The target is a eukaryotic KOW domain-containing protein. Its binding site is a largely hydrophobic patch of β-strands, bordered by loops and by both ends of the chain, which carry several basic and aromatic side chains.

Target sequence: MVKFIKPGKVVLLLRGRYAGRKAVIVQQIDSGSKFHPFGHAIAIGIDRYPRKVTKRMGSSKVSKRSKIKPFIKIINYNHFMVTRYTFELETLKGIVTPETFREPSQREEAKKAIKRILEERYMSGKNRWFFTPIRF

The starting design is a three-helix minibinder of 66 residues: GKERRRKLKEELKRKMEKEAERYIEEDKEELSEEEAKKLKEYYDKKWLRIVKMSDRTIRRVIQIFQ

Folding the sequences together gives this model.
């Protein structure tokens, strides 16, 4: 078993609409355990990144610049690369499951919950590397 | 050009090898020797795949490991 590919690991997406984005693995979809450890993973990432804020900014400007648009996606093992970085899942556990992707309304409700959690994490100053977009 | 892409592939190789070493060093108390070997193999296999991708993808991987 490969322990370095597991829930909580941050990955770089290599292909698709979100190529170049960072995402955190939430759950492995191990339907191919007969042939390899898993074929896909459910990941949470950032579609629209928060903007930098300074101590001089008023609370209204800080709030506006701290908004995050998340995405959720099922990603093929070959289309991401694992990094050494982690993101503590805590409250994200269980918000996104394979069932979430069956209905558009479930996707939207999951993204709303994820948005709140990511914004809180960002404002607390944790996981700064995850919230920094890859330039270019 | 051909020279520019070759230099890009070489830089990618260096960055990925260094990143694998950093990963193993940071987790050496939690990674067994066998797991560390598998991690190096994982990075080698990913390099083989990424080196065939676009220049833009290669640059993204290089940047994430700076």
């Amino acid at each position: 078993m490969v322990k370095f590919i597991k829930p909580g690991k941050v990955v770089l997406l290599l292909r698709g609409r979100y190529a170049g984005r960072k995402a955190v693995i939430v759950q492995q979809i191990d339907s191919g355990s007969k042939f390899h450890p898993f074929g896909h993973a459910i990941a949470i990432g950032i579609d629209r990144y928060p903007r930098k804020v300074t101590k001089r900014m008023g609370s209204s400007k800080v709030s506006k610049r701290s908004k995050i648009k998340p995405f959720i996606k099922i990603i093929n093992y070959n289309h991401f690369m694992v990094t050494r970085y982690t993101f503590e899942l805590e409250t994200l556990k269980g918000i996104v499951t394979p069932e979430t992707f069956r209905e558009p309304s479930q996707r939207e409700e999951a993204k709303k919950a994820i948005k709140r959690i990511l914004e809180e994490r960002y404002m607390s100053g944790k996981n700064r590397w995850f919230f920094t977009p890859i330039r270019f | 050009g051909k020279e520019r892409r070759r230099k890009l592939k070489e830089e990618l190789k260096r960055k990925m090898e260094k990143e694998a070493e950093r990963y193993i060093e940071e987790d050496k108390e939690e990674l067994s020797e066998e797991e560390a070997k598998k991690l190096k193999e994982y990075y080698d296999k990913k390099w083989l795949r990424i080196v065939k991708m676009s220049d833009r993808t290669i640059r993204r991987v290089i940047q994430i490991f700076q």

All structures and binding outcomes described here are computational predictions, and none has been measured. Mutations are always in the binder, and each mutant is made from and compared with the working design, the best one so far.

## Mutant 1

Tyr42Thr with Met53Arg gives a far poorer predicted binder. In the starting design, Tyr42 on helix 2 lies against target Phe4, Ile5, Tyr77 and Val82 and hydrogen-bonds to the Val82 backbone, while the binder's loop residue Met53 covers target Leu14. The mutant cannot be placed reliably, but threonine probably lacks the ring's reach, and arginine may suit a hydrophobic partner poorly.

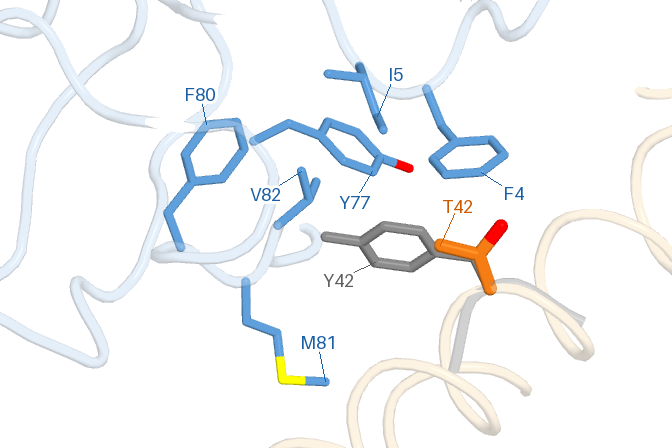
Tyr42Thr, laid onto the earlier design's pose, with the old side chain gray, the new one orange and target residues including Phe4, Tyr77 and Val82 blue. Throughout, dashed lines are the polar contacts of just the one model drawn; the description keeps to bonds found in a majority of the models.

## Mutant 2

Combining Leu39Phe and Phe65Leu yields a much poorer predicted binder. Position 39 on helix 2 meets target Phe4 with either side chain, while position 65 on helix 3 keeps target Met81 but loses Thr83. Binder Tyr42 also loses target Ile5, so the bulkier Phe39 may disturb neighboring packing.

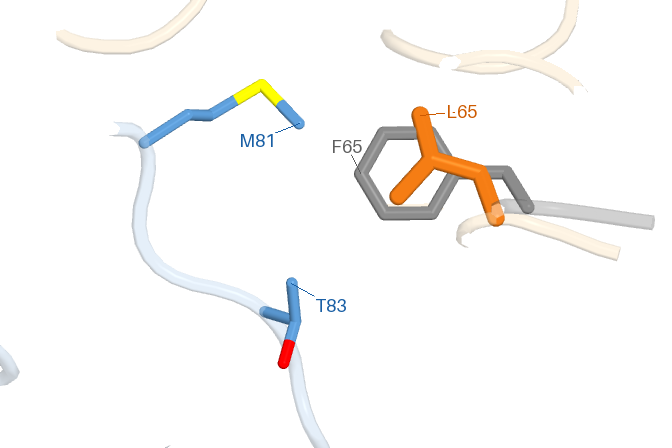
Phe65Leu beside target Met81 and Thr83.

## Mutant 3

The Tyr23Ile, Met53Leu mutant is a far poorer predicted binder. Isoleucine on helix 1 contacts target Val82, Thr83 and Arg84 but cannot make tyrosine's hydrogen bonds to target Lys9 and the Phe4 backbone. Binder Leu53 leaves target Leu14 and only grazes Arg15. Either loss could contribute.

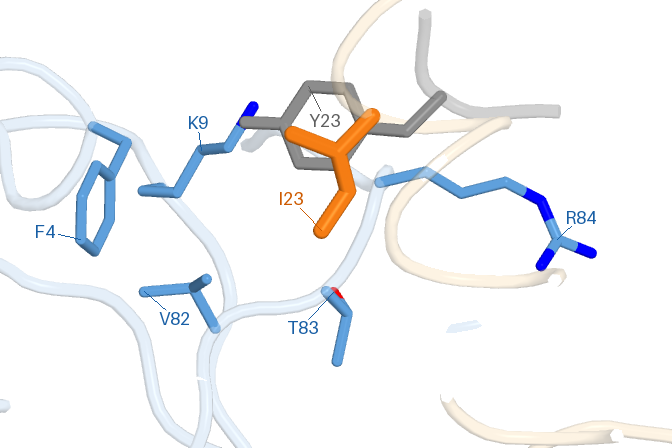
Tyr23Ile with target Phe4, Lys9, Val82, Thr83 and Arg84.

## Mutant 4

Lys18Glu and Tyr23Trp produce a better predicted binder, and both are carried forward. Tryptophan trades tyrosine's two hydrogen bonds for broader packing, adding target Phe4, Lys9 and Val82 to Thr83 and Arg84. Position 18 on helix 1 has no persistent target contact before or after. The larger ring is a plausible source of the gain, although the two mutations are not separated.

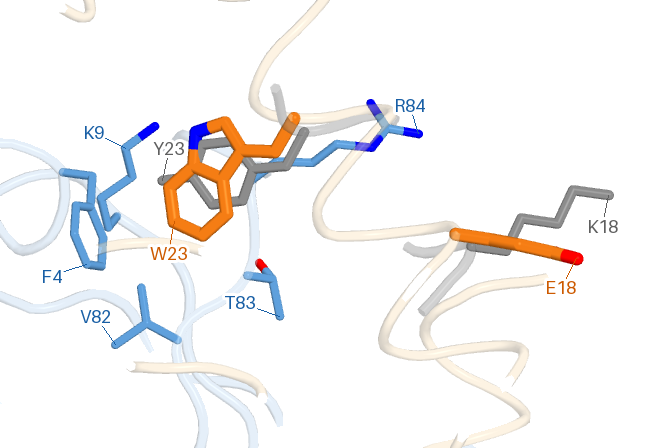
Tyr23Trp and Lys18Glu, with target Phe4, Lys9 and Val82 to Arg84.

## Mutant 5

With Trp23Leu and Val61Leu, the design becomes a much poorer predicted binder. No dependable binding pose emerges. Leucine probably cannot cover the surface that Trp23 spans, and on helix 3 it may fit less well than Val61 against target Leu12.

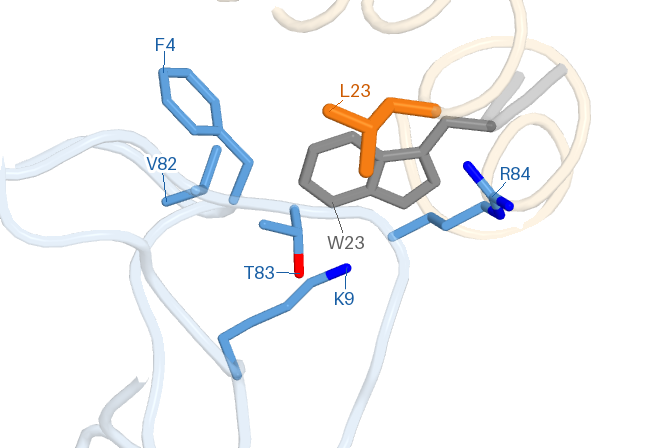
Trp23Leu near target Phe4, Lys9 and Val82 to Arg84.

## Mutant 6

Arg22His plus Glu35Ala makes a poorer predicted binder. On helix 1, histidine replaces a like-charge approach to target Arg84 with a hydrogen bond, which looks favorable. On helix 2, however, Ala35 gives up target Lys3 and only brushes Phe4, and binder Lys38 loses target Val2. Reduced contact with the target's N-terminus may outweigh the new bond.

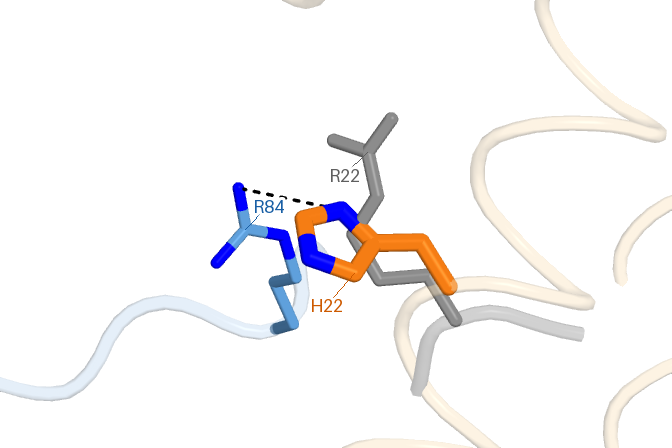
Arg22His next to target Arg84.

## Mutant 7

Arg49Gly and Ile50Trp result in a far poorer predicted binder. Glycine removes the contact with target Asn78 and may destabilize helix 2. Tryptophan retains isoleucine's contact with target Leu14, but binder Met53 loses that residue, and binder Arg56 and Arg59 lose target Phe136. The large ring may be displacing its neighbors.

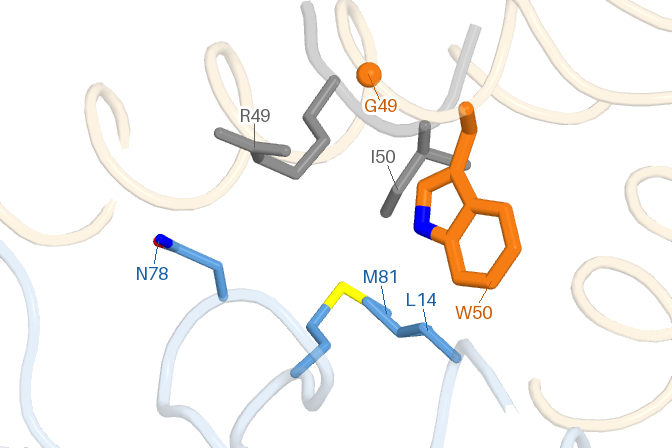
Ile50Trp and Arg49Gly with target Leu14, Asn78 and Met81.

## Mutant 8

Together, Trp23Val, Glu26Asp, Met53Trp and Arg60Phe give a much poorer predicted binder. Val23 scarcely reaches the surface that tryptophan covers, and the shorter Asp26 loses the salt bridge to target Arg84. Binder Trp53 still meets target Leu14. On helix 3, Phe60 lies along target Ile134, Arg135 and Phe136 but lacks arginine's contact with target Gly20 and its hydrogen bond to the Phe136 backbone. The cost cannot be assigned to one mutation.

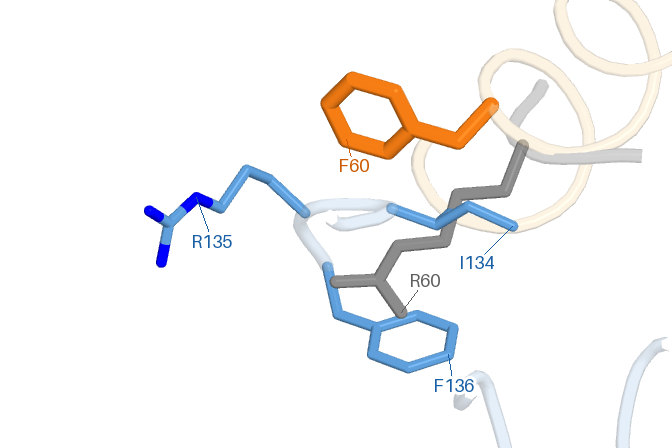
Arg60Phe with target Ile134, Arg135 and Phe136, the old binder laid onto the new pose.

## Mutant 9

Trp23Glu paired with Ile50Tyr is a far poorer predicted binder. Its placement on the target is uncertain, so only the earlier contacts offer clues. Glutamate removes a broad aromatic surface, for which nearby target Lys9 and Arg84 may offer too little compensation, and tyrosine may be too bulky beside target Leu14.

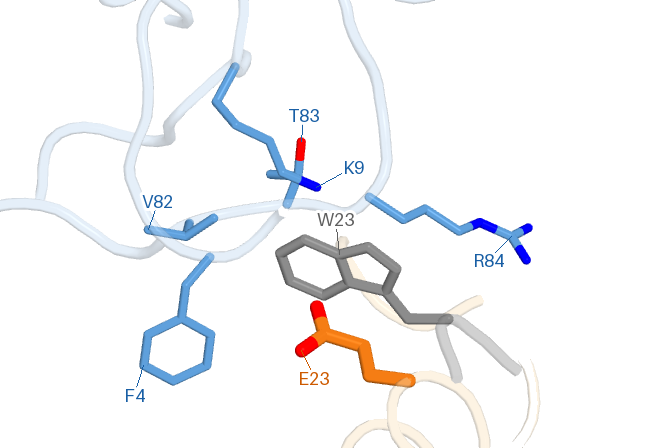
Trp23Glu near target Phe4, Lys9 and Val82 to Arg84.

## Mutant 10

Leu39Phe and Arg49Asp leave the design a much poorer predicted binder. Phe39 again meets target Phe4 without adding a partner, and nearby binder Glu35 loses target Lys3. The short Asp49 no longer reaches target Asn78. Helix 1 also sheds packing against target Met81 and Arg84, suggesting a disturbance beyond the mutated sites.

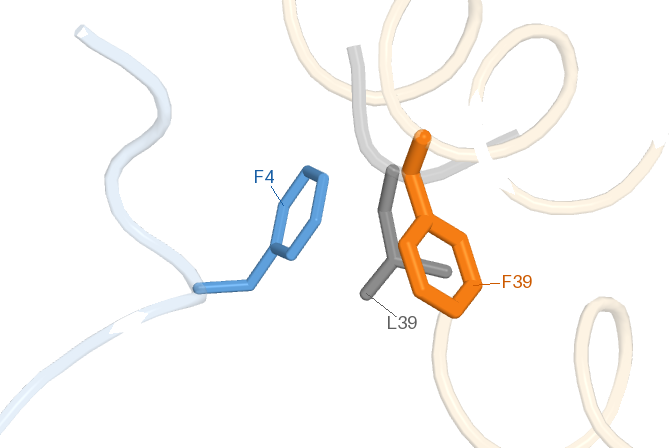
Leu39Phe beside target Phe4.

## Mutant 11

Thr57Met with Gln63Glu is a better predicted binder and becomes the working design. Both positions lie on helix 3. Where threonine only skims target Leu14, the longer, nonpolar methionine rests against Leu14 and Ala19. Glutamate keeps glutamine's contacts with target Ile134 and Phe136 and adds a salt bridge to target Arg135 and a hydrogen bond to its backbone. Added hydrophobic burial and charge pairing may both help.

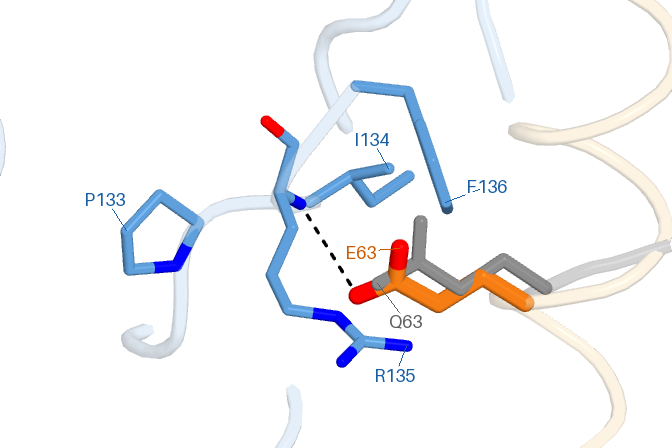
Gln63Glu with target Pro133, Ile134, Arg135 and Phe136.

## Mutant 12

Introducing Trp23Ile, Tyr42Val, Lys46Phe and Glu63Val creates a far poorer predicted binder. Ile23 loses target Phe4 and Lys9, and binder Val42 retains only a glancing contact with Phe4. On helix 2, Phe46 contacts target Leu14, Asn78, Phe80 and Met81 but forfeits lysine's hydrogen bonds to the backbone of target Tyr77 and Phe80. Binder Val63 loses target Arg135. The new nonpolar contacts apparently cannot offset these losses.

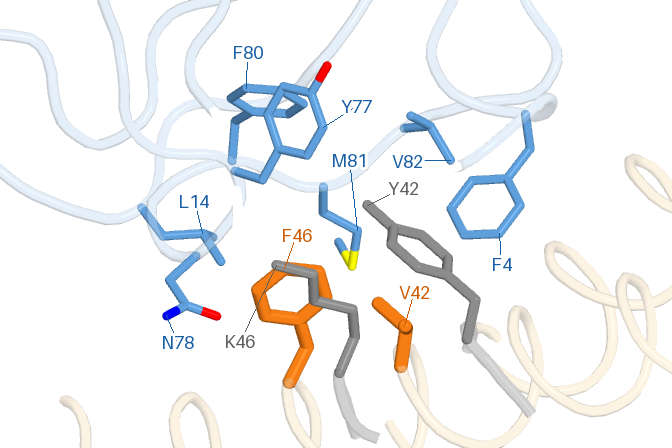
Lys46Phe and Tyr42Val with target residues including Phe4, Leu14, Tyr77 and Phe80 to Val82.

## Mutant 13

Glu35Asp and Val61Ala give a comparable predicted binder, and the working design is unchanged. Aspartate preserves the contact with target Lys3. Alanine largely withdraws from target Leu12 and Met81, which suggests that valine's packing there is dispensable.

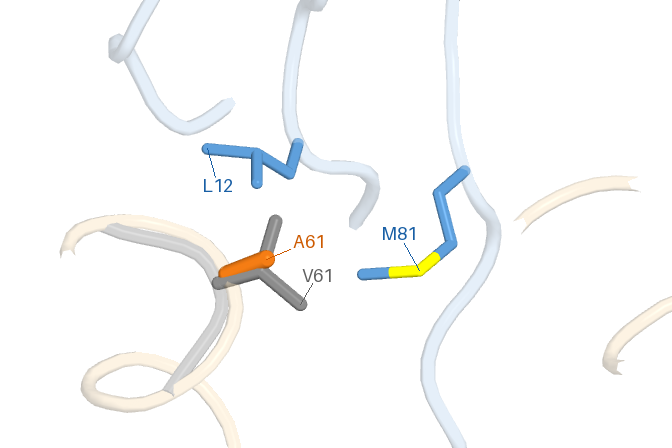
Val61Ala beside target Leu12 and Met81.

## Mutant 14

The combination of Trp23Tyr, Met57Thr, Arg60Ile and Glu63Lys is a much poorer predicted binder. Tyrosine hydrogen-bonds to target Lys9 but covers less surface, and threonine retreats from target Leu14 and Ala19. Isoleucine gains target Leu12 while losing Ile134 and the bond to the Phe136 backbone. Lysine keeps only target Ile134 and replaces the acidic partner of target Arg135 with a like charge. Helix 3 is thus probably loosened at several points.

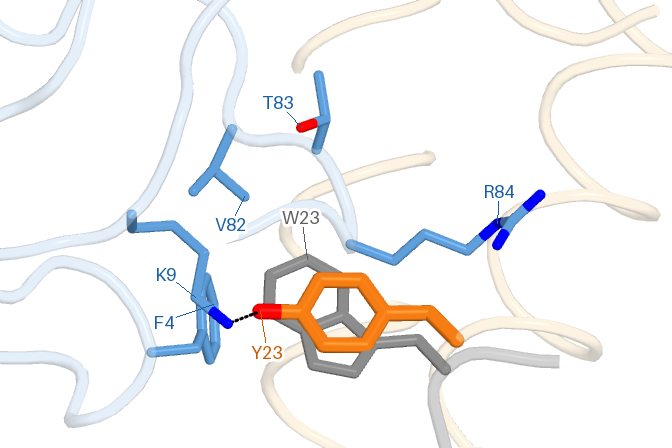
Trp23Tyr with target Phe4, Lys9 and Val82 to Arg84.

## Mutant 15

Tyr42Asn and Arg60Trp make for a far poorer predicted binder. The complex is too uncertain for new contacts to be read. As in mutant 1, a small polar residue replaces the ring lying against target Phe4, Ile5 and Val82. Tryptophan may also fit badly where the flexible Arg60 reaches target Gly20, Ile134 and Phe136.

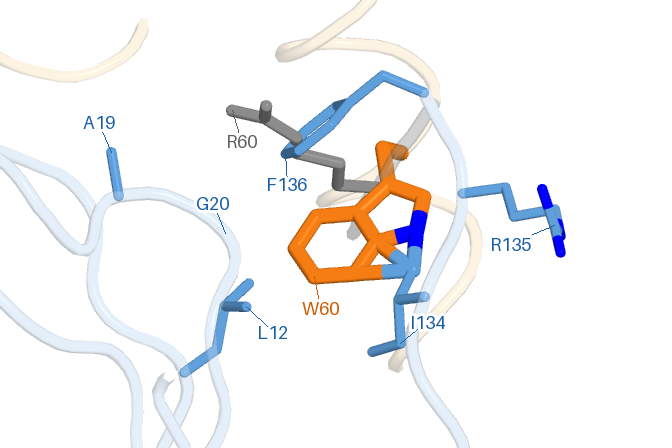
Arg60Trp near target Leu12, Ala19, Gly20 and Ile134 to Phe136.

## Mutant 16

Trp23Tyr with Arg49Pro yields a much poorer predicted binder. Tyrosine retains most of tryptophan's partners and hydrogen-bonds to target Lys9 and the Phe4 backbone. Proline loses target Asn78 and, lacking a backbone NH, may distort helix 2. Such a distortion could explain why binder Met57 and Arg60 lose target Ala19 and Gly20, respectively.

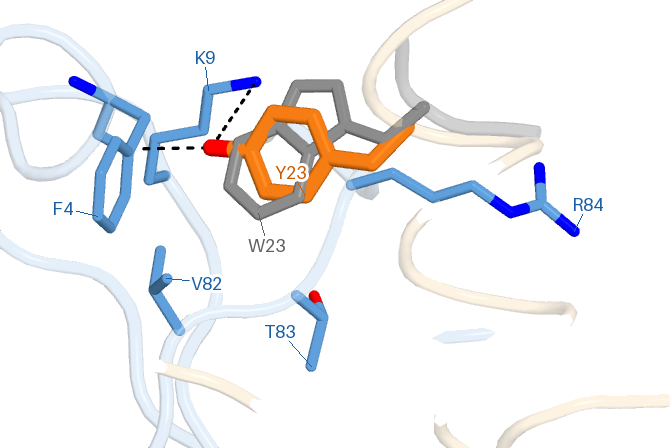
Trp23Tyr among target Phe4, Lys9, Val82, Thr83 and Arg84.

## Mutant 17

Carrying Trp23Tyr and Glu63Leu, this mutant is a far poorer predicted binder. Tyrosine hydrogen-bonds to target Lys9 but loses Phe4 and Val82. Leucine touches only target Ile134, giving up Phe136 and every interaction with Arg135. A nonpolar side chain at binder position 63 seems ill suited to this basic tail, although its effect is not isolated.

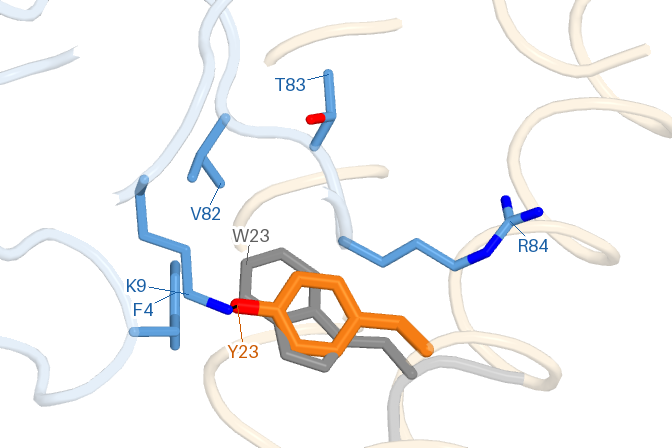
Trp23Tyr beside target Phe4, Lys9 and Val82 to Arg84.

## Mutant 18

Glu19His, Arg56Gly, Val61Ala and Phe65Leu together give a better predicted binder, and all four are kept. On helix 1, histidine exchanges a salt bridge with target Arg84 for a hydrogen bond to its backbone and packing across Thr83, Arg84 and Tyr85. Helix 3 loses bulk: Gly56 hardly meets target Phe136, Ala61 draws back from target Leu12 and Met81, and Leu65 keeps target Met81 but not Thr83.

Meanwhile, binder Tyr43 and Ile50 gain target Met81, and binder Tyr42 bonds to the backbone of target Phe80, although binder Arg60 and Glu63 lose their hydrogen bonds to the target's tail. The histidine contacts, closer seating of helix 2, or both may account for the gain. Phe65Leu also occurs in mutant 2, so that result probably reflects its partner mutation or its context.

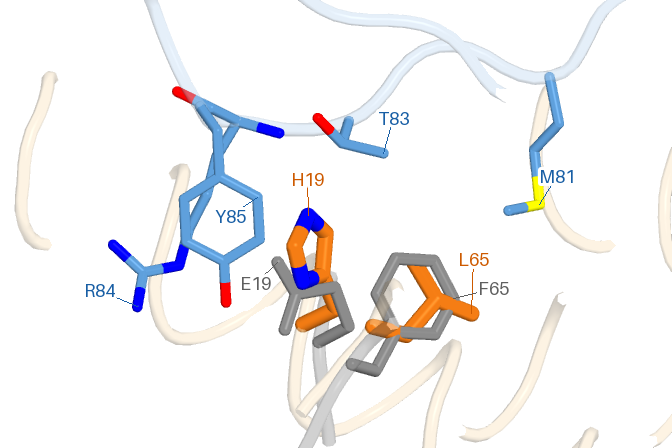
Glu19His and Phe65Leu with target Met81, Thr83, Arg84 and Tyr85.

## Mutant 19

Trp23Tyr plus Glu35Asp is about as good a predicted binder as the working design, and neither mutation is adopted. Tyrosine loses target Val82 but keeps the other partners and hydrogen-bonds to the Phe4 backbone, while aspartate still meets target Lys3. Binder Asp27 gains salt bridges to target Lys6 and Lys9, which may compensate for the smaller ring. This tolerance suggests that the large losses in mutants 14, 16 and 17 owe much to their other mutations.

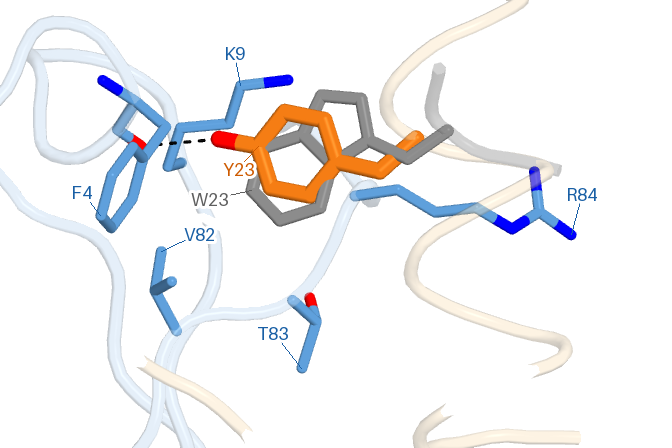
Trp23Tyr shown with target Phe4, Lys9 and Val82 to Arg84.

## The resulting design

The best design overall is mutant 18, a far better predicted binder than the starting design, with a confidently modelled interface. It carries Lys18Glu, Glu19His, Tyr23Trp, Arg56Gly, Thr57Met, Val61Ala, Gln63Glu and Phe65Leu.

Final sequence: GKERRRKLKEELKRKMEEHAERWIEEDKEELSEEEAKKLKEYYDKKWLRIVKMSDGMIRRAIEILQ

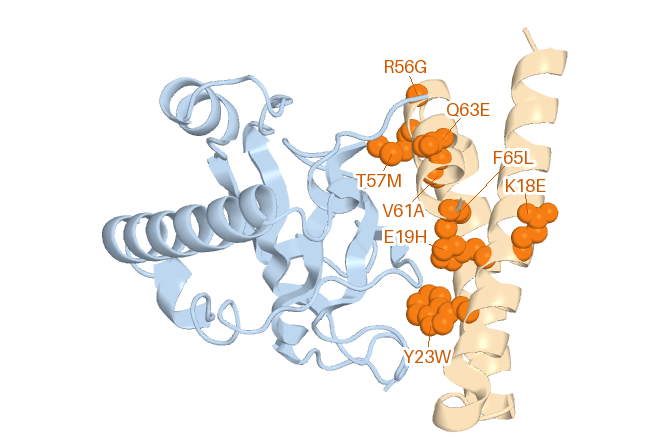
The final complex, with the target pale blue, the binder pale orange and side chains that differ from the start as orange spheres.

Because every mutant combines mutations, preferences at single positions remain inferences. On helix 1, the predictions favor tryptophan or tyrosine at 23, between target Phe4, Lys9 and Arg84, supported by histidine at 19 and glutamate at 26 around Arg84. On helix 2, they favor keeping Tyr42, Tyr43 and Lys46, which combine packing with hydrogen bonds to the backbone of target Tyr77, Phe80 and Val82, along with an acidic residue at 35, leucine at 39 and arginine at 49. Target Leu14 appears best covered by nonaromatic hydrophobic side chains, here binder Ile50, Met53 and Met57. At the target's C-terminal tail, the favored binder residues are Arg60 and Glu63, although the latter's salt bridge is absent from the final model. Smaller side chains are tolerated at binder positions 56, 61 and 65.

The predictions disfavor designs that remove the ring at 23 or 42, add aromatic bulk at 39, 50 or 60, put glycine, proline or aspartate at 49, or place a nonpolar or positive side chain at 63.